# Nanobody design against a YdeI/OmpD-associated protein

The target is a bacteriocin-protection protein of the YdeI/OmpD-associated family, from the Bacteroidota/Chlorobiota group.

Target sequence: MPVSELKTFFATDRKAWRKWLEKNHANSPGVWLIYYKKTSGKKRLEYNDAVEEALCFGWIDSTIRPIDDERYMQRFSQRKSKSGWSALNKRRIEKMIEQNLMTKSGLEKIEDAKKSGAWAGLDQIEALKLPEDFEKALSRNKRASVNFENFPQFAKKQFLYHINSAKRPETRKQRIRLLIKMAALNKKPTM

Starting nanobody, numbered sequentially along the chain: EVQLVESGGGTVQPGGSLRLSCEVSGTSFTIQWMGWDRQAPGKQRELVATITANGFIEYADSVKGRFAISRDKDKNTVYLEMNNLKPEDTAVYYCDVNVRRRGSTDLLRSWGQGTQVTVSS

Modelled complex:
């Protein structure tokens, strides 16, 4: 989708961004949030603060685009139900809960993610729990299975992160095929 | 862990008014948000209004301008003033709260038993 078709919003502080979210979070398809760069020397909204406020309303950041010497913009939109939850964003959410800043909309995204398994998804990678499609594909290739079992934990996690980062089913299937071939050759991914 | 005490329901004629209240009590908790849901016979439960700890208010479109949510921070009580009531407002109204224990990020969402609001001509 052309990201340039979303409206822009220029915020120089956290309060302005939160007010925008309060008014628009339920009905907006997304927004390009404009920031001053740190090097501009101007009063600016910090990236971490912008993400914290977005999480309070169930929104998430994505693509960054430059504007000029002093400014860049970043896309924010409602979180999709299948999006993964990073450890950093979970800590941000804990902070927002402690500060009583979460809204019902933000908390509902968390509850939906817990019900769907998306909340725990990255936790399973850290625990080296193989997804069923990868496990089945691995079981069909004896060399890949033996080699993968002997990989260091860090390398096994790299395989799983690469699979998990695929957004489309077709891409995921191709990545699994490639990773099985790499494992059969006793090679780690270069990601 | 928390207790919810609801009051204020009843039967009124169209155009009438009611005030619901819900007091949240318990040991060492902090409110994230408070609010009201409703469920009419044969329909899904729907949001009516919420208010967060810092005062951010949201309403369902169907009640904007007629209902007003408020809270008493000292008593941890949420109110719903319902004015110009219509037959379609007939439903069981539930106090709906989200809290955490002091010193924890574990959240508890709790609903009251509900109070009947009936608007009949």
């Amino acid at each position: 989708m052309p990201v340039s078709e979303l409206k822009t919003f220029f915020a120089t502080d956290r309060k302005a961004w939160r007010k925008w979210l309060e008014k628009n979070h339920a009905n907006s398809p997304g927004v390009w949030l404009i920031y001053y760069k740190k090097t501009s020397g101007k009063k600016r909204l910090e990236y971490n603060d912008a993400v914290e406020e977005a999480l309070c309303f169930g929104w998430i950041d994505s693509t960054i685009r430059p504007i000029d010497d002093e400014r860049y913009m970043q896309r924010f939109s409602q979180r999709k139900s299948k999006s993964g939850w990073s450890a950093l964003n979970k800590r941000r959410i804990e902070k927002m809960i402690e500060q009583n800043l979460m809204t019902k909309s933000g908390l509902e995204k968390i509850e939906d993610a817990k019900k769907s398994g998306a909340w725990a998804g990255l936790d399973q990678i850290e625990a080296l729990k193989l997804p069923e499609d990868f496990e089945k594909a691995l079981s069909r290739n004896k060399r890949a299975s033996v080699n993968f079992e002997n990989f260091p934990q860090f390398a096994k996690k790299q395989f799983l992160y690469h699979i998990n980062s695929a957004k489309r089913p077709e891409t995921r299937k191709q990545r699994i095929r490639l990773l099985i071939k790499m494992a059969a050759l006793n090679k780690k991914p270069t990601m | 862990e928390v207790q919810l005490v609801e009051s204020g329901g009843g039967t009124v004629q169209p155009g009438g008014s009611l005030r619901l209240s819900c007091e949240v009590s318990g040991t060492s908790f902090t409110i994230q948000w408070m609010g009201w849901d409703r469920q009419a016979p044969g329909k899904q439960r729907e949001l009516v209004a919420t208010i967060t700890a810092n005062g951010f208010i949201e309403y369902a479109d169907s009640v904007k301008g007629r209902f007003a949510i408020s809270r008493d921070k000292d008593k941890n009580t949420v109110y719903l003033e319902m004015n110009n009531l219509k037959p379609e407002d007939t439903a069981v109204y539930y106090c709906d709260v989200n809290v955490r224990r002091r010193g924890s990020t574990d959240l508890l969402r709790s609903w009251g038993q509900g109070t009947q609001v009936t608007v009949s001509s």

All structures and binding outcomes here are computed predictions, with no experiment behind them.

## CDR2 at target H25 and T103

In trial 1, modelling of E58D indicated greatly impaired binding to the target. In the parent, the starting nanobody, CDR2 residue E58 made a hydrogen bond to H25 in a target loop. The variant could not be placed reliably on the target and was dropped. Aspartate keeps the charge but is one methylene shorter, so reach may matter here.

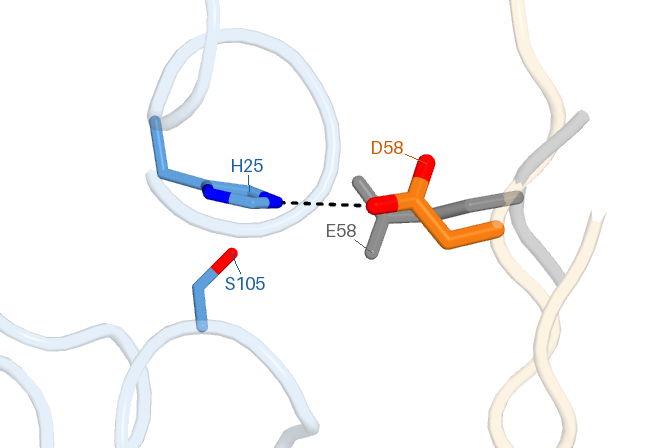
E58D near target H25 and S105, with the old side chain in gray, the new one in orange and target residues in blue. The close-ups each come from a single predicted structure, whose polar contacts are dashed; the description keeps to bonds found in a majority of the models.

Predicted affinity following T52M and F56Y, in trial 2, turned out far lower. In CDR2, T52 had rested against target T103, and F56 against target E22, F57 and T103. No dependable binding arrangement emerged, and the parent stayed. A longer side chain at 52 or an added hydroxyl at 56 could have crowded this shared patch, but the two effects could not be separated.

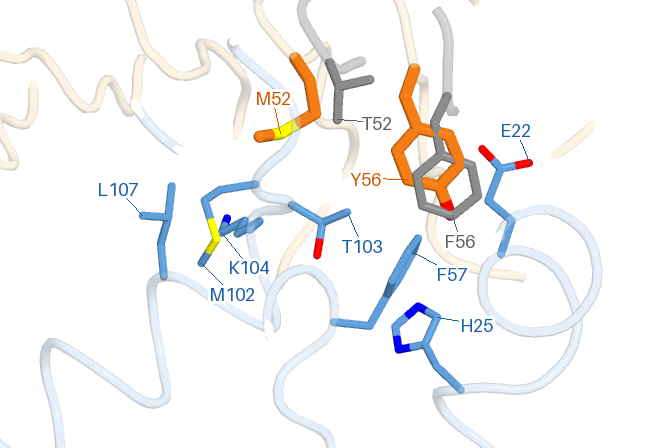
T52M and F56Y with target E22, H25, F57, T103 and their neighbours.

## Around target N100 and K104

The D96E and R100I changes of trial 3 seemed to hurt predicted binding badly. Both lay in CDR3, where D96 had formed a salt bridge with target K104, and R100 had hydrogen-bonded to target N100 and the backbone of target E98. Glutamate keeps the acid, whereas an isoleucine side chain cannot donate hydrogen bonds. Either change could have contributed to the uncertain placement, and neither was kept.

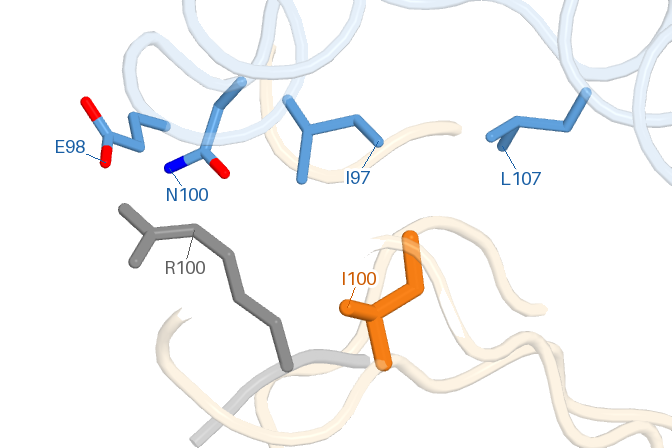
R100I with target I97, E98, N100 and L107.

In trial 4, the Q32A variant was set against the parent, and its modelled binding was found to be far inferior. Q32, in CDR1, had made a hydrogen bond to target N100. Alanine has neither the length nor the amide for that bond, which may explain why the variant had no trustworthy bound position. Q32 was retained.

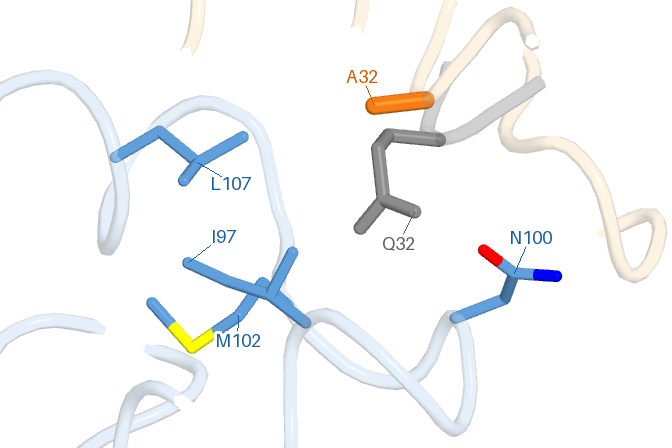
Q32A with target I97, N100, M102 and L107.

## The polar contacts and the interface rim

The prediction for E58Y, in trial 5, was severely impaired binding. A bulky, neutral ring replaced the glutamate that had bonded to target H25, and the binding geometry became uncertain. Taken with E58D, this suggested that neither an acid nor a hydrogen-bonding group was sufficient in itself, and that glutamate's length and flexibility mattered too. The parent stood.

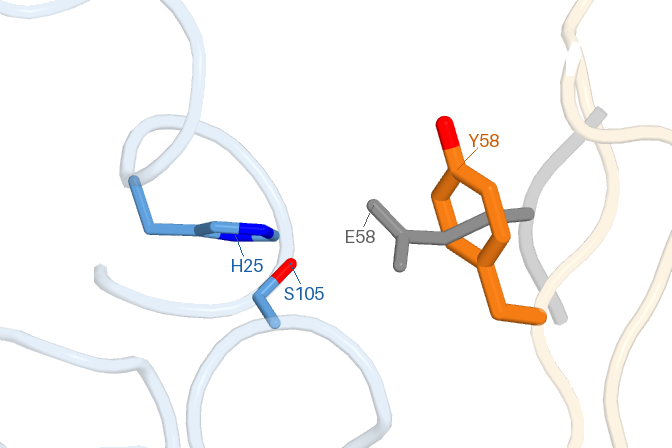
E58Y with target H25 and S105.

Computed affinity following D96W, in trial 6, came out much lower. The change removed the carboxylate that had paired with target K104 and put a large indole in its place. No credible complex was obtained, plausibly because of the lost charge, the added bulk or both. D96 stayed.

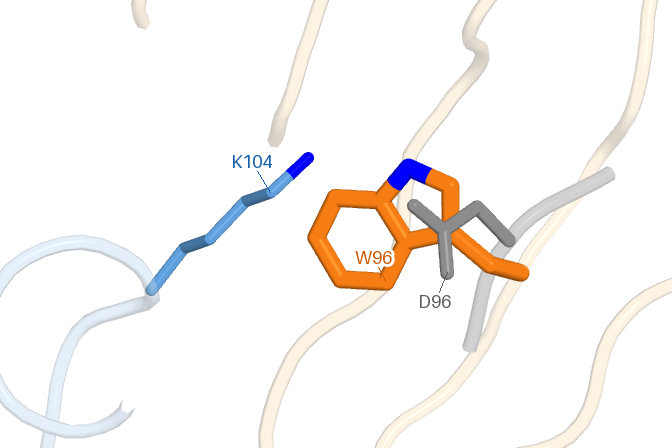
D96W near target K104, with the variant laid onto the parent's pose.

The Q32V change in trial 7 appeared to do heavy damage to predicted binding. Valine offered more nonpolar surface than alanine, but was equally unable to replace the hydrogen bond to target N100, and this variant also lacked a reliable placement. Both results pointed to a need for a longer, polar side chain, and the parent kept its glutamine.

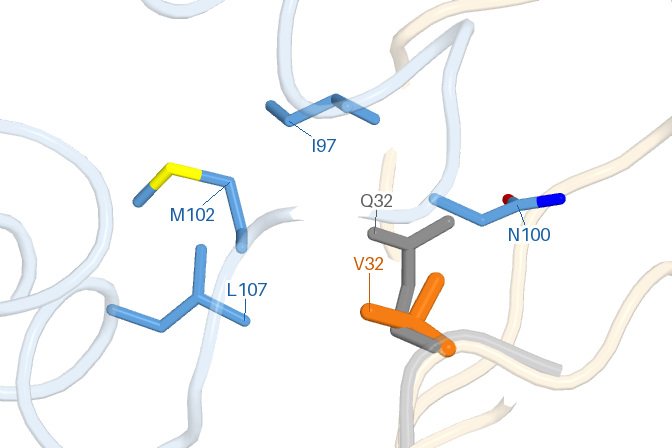
Q32V with target I97, N100, M102 and L107.

Trial 8 compared N54F with the parent, and its predicted binding was far inferior. N54, in CDR2, had only grazed target R18 and L101, yet the variant gave no convincing complex and was discarded. Such light contacts did not explain so large an effect. The ring may have been hard to accommodate, or the loop may have depended on asparagine for its shape.

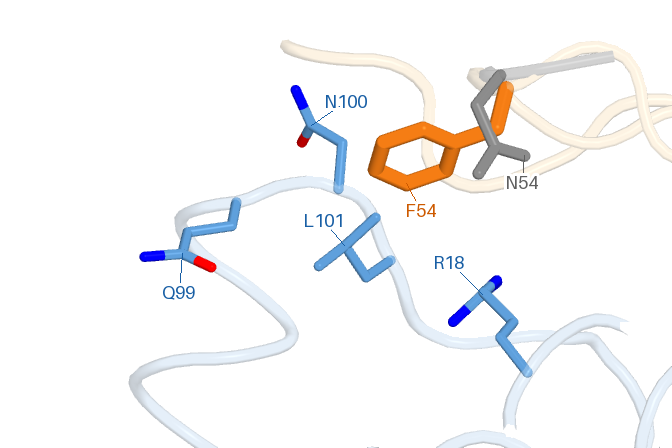
N54F near target R18, Q99, N100 and L101, with the variant laid onto the parent's pose.

## CDR1 and its neighbours

For W33Y with T50D, in trial 9, the calculation indicated improved binding. W33 in CDR1 and T50 in CDR2 had both lain against target K104. Y33 kept that contact and added one with target L107, while D50 still touched K104. Elsewhere, the binder's own L107 lost its contact with target L107.

The smaller ring may have fitted better, and an extra acid could suit the lysine, although D50 showed no salt bridge. Neither change could be credited alone. The double variant became the parent.

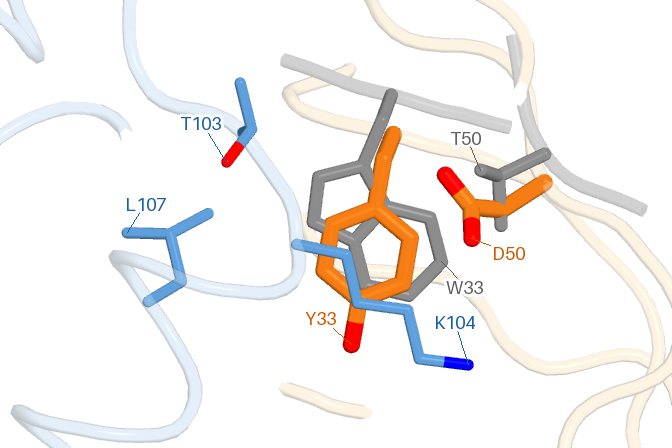
W33Y and T50D with target T103, K104 and L107.

Predicted affinity following T30I, in trial 10, turned out higher. This CDR1 position only brushed target N100, whether as threonine or as isoleucine, so its own contacts did not account for the gain. Binder L107 regained its contact with target L107, which suggested a small shift in how the nanobody sat. I30 was carried forward.

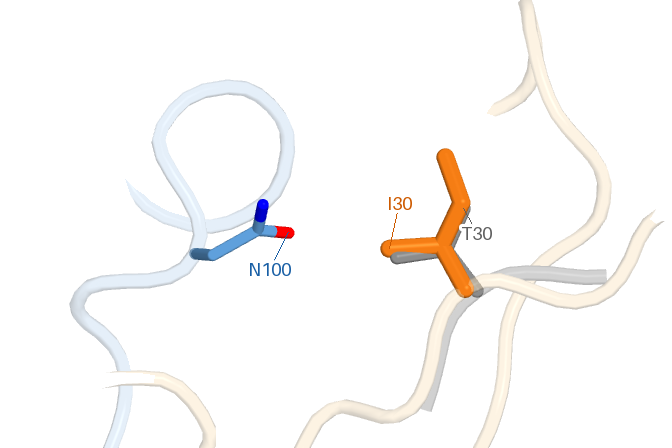
T30I beside target N100.

## CDR3 along the target helices

In trial 11, L107F with R109P seemed to weaken modelled binding drastically. In the parent's CDR3, L107 lay against target I97 and L107. Binder R109 formed salt bridges with target E108 and E111, despite sitting near the like-charged target K104. Proline removes that positive charge and restricts the backbone, while phenylalanine needs more room than leucine. The variant's position on the target was unresolved, leaving the cause open, and both changes were dropped.

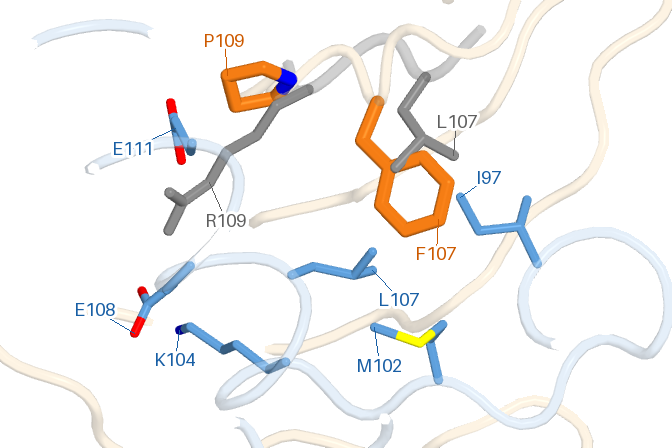
Binder L107F and R109P near target I97, K104, L107, E108 and E111, with the variant laid onto the parent's pose.

## The surface facing target T103, K104 and L107

The Y33M and E58A variant of trial 12 was set against the parent, and its computed binding was far inferior. It gave up both the ring lying against target K104 and L107 and the hydrogen bond to target H25, and no reliable complex formed in the prediction. Given the earlier results at 58, E58A might have been enough to cause this, so little was learned about methionine at 33. The parent was unchanged.

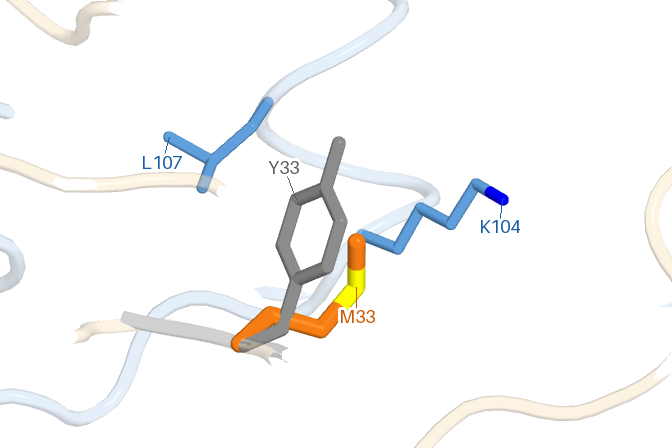
Y33M near target K104 and L107, with the variant laid onto the parent's pose.

Modelling of Q32A with Y33W, in trial 13, pointed to strongly impaired binding. A32 lost the hydrogen bond to target N100 and made only glancing contact with target L107. W33 still met target K104 but no longer lay against target L107. Binder framework residue L47 also lost its contact with target K104, as did CDR3 residue T105 with target E98. The result agreed with the earlier Q32A trial but did not isolate the cost of tryptophan. Neither change was kept.

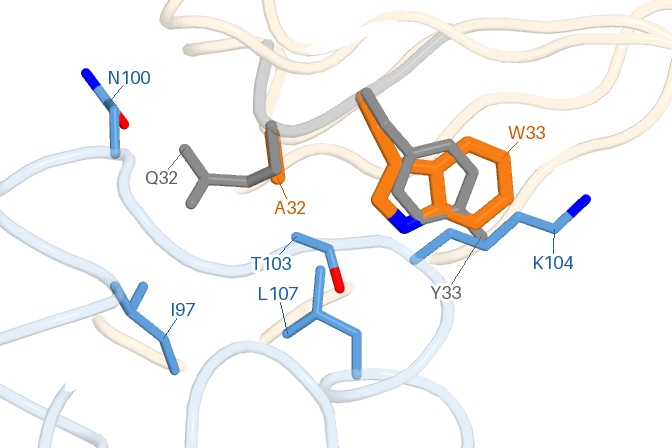
Q32A and Y33W with target I97, N100, T103, K104 and L107.

Expected affinity following T52S, in trial 14, came out higher. T52 had rested against target T103, whereas S52 only skimmed target M102, T103 and K104, and the contact between the two chains' L107 residues disappeared again. The contacts therefore offered no clear explanation. Removing a methyl group may have eased crowding, which would also fit the result for the variant containing the larger M52. This design became the parent.

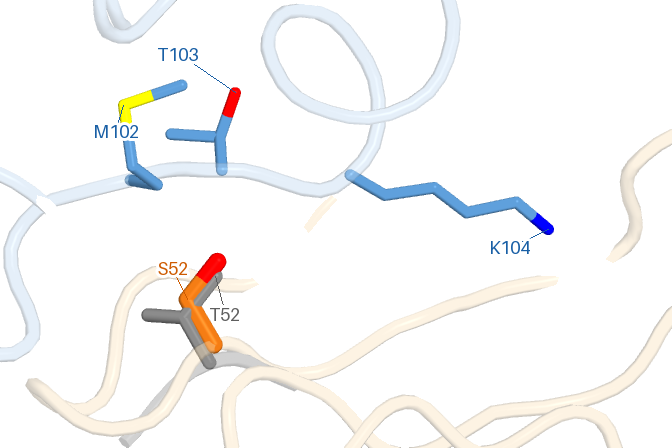
T52S with target M102, T103 and K104.

The Y33F and D96E changes of trial 15 seemed to hurt predicted binding. F33 lay against target K104 and L107, as tyrosine had. E96, like the aspartate, formed a salt bridge with target K104 and sat near the like-charged target E108. The only contact lost was the packing of binder R100 against target E98. The missing hydroxyl or the longer acid may have shifted the fit, but the trial could not distinguish them. The parent was retained.

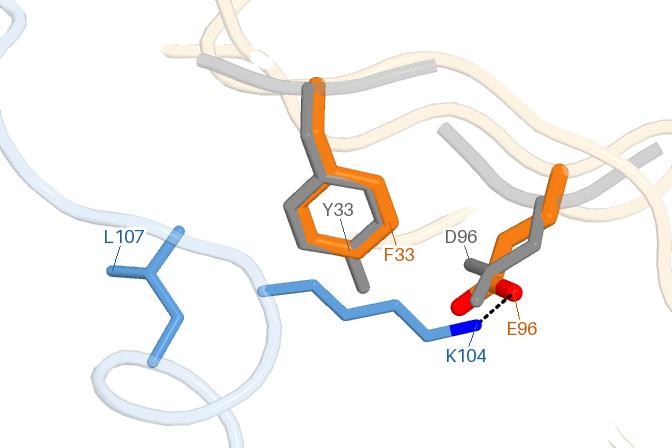
Y33F and D96E with target K104 and L107.

## The resulting interface

The best design came from trial 14 and carried T30I, W33Y, T50D and T52S. Its predicted binding was far better than that of the starting nanobody, and its interface was modelled with confidence.

Final nanobody: EVQLVESGGGTVQPGGSLRLSCEVSGTSFIIQYMGWDRQAPGKQRELVADISANGFIEYADSVKGRFAISRDKDKNTVYLEMNNLKPEDTAVYYCDVNVRRRGSTDLLRSWGQGTQVTVSS

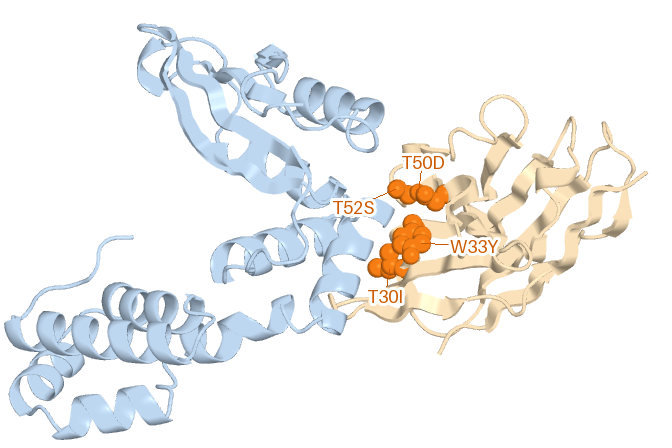
The whole final complex, with the target in pale blue, the binder in pale orange and side chains that differ from the start as orange spheres.

Target K104 was the centre of the interface, and the predictions favored surrounding it with acids and packing groups. Binder D37 and D96 supplied salt bridges, while Y33, L47 and D50 lay against it, with the tyrosine ring also reaching target L107.

Around that centre, they favored keeping long polar side chains: binder Q32 for target N100, E58 for target H25, and R100 for target N100 and the backbone of I97 and E98. Binder R109 paired with target E108 and E111. Further packing came from binder F56 against target E22, F57 and T103, binder T105 against target E94, I97 and E98, and binder L107 against target I97. Support for binder positions 56, 100, 107 and 109 came only from contacts and paired changes, and 37, 47 and 105 were never varied.

At the rim, the predictions favored isoleucine at binder position 30, a small serine at 52 and the original asparagine at 54. They argued against short nonpolar residues at 32, aspartate or tyrosine at 58, phenylalanine at 54 and tryptophan at 96.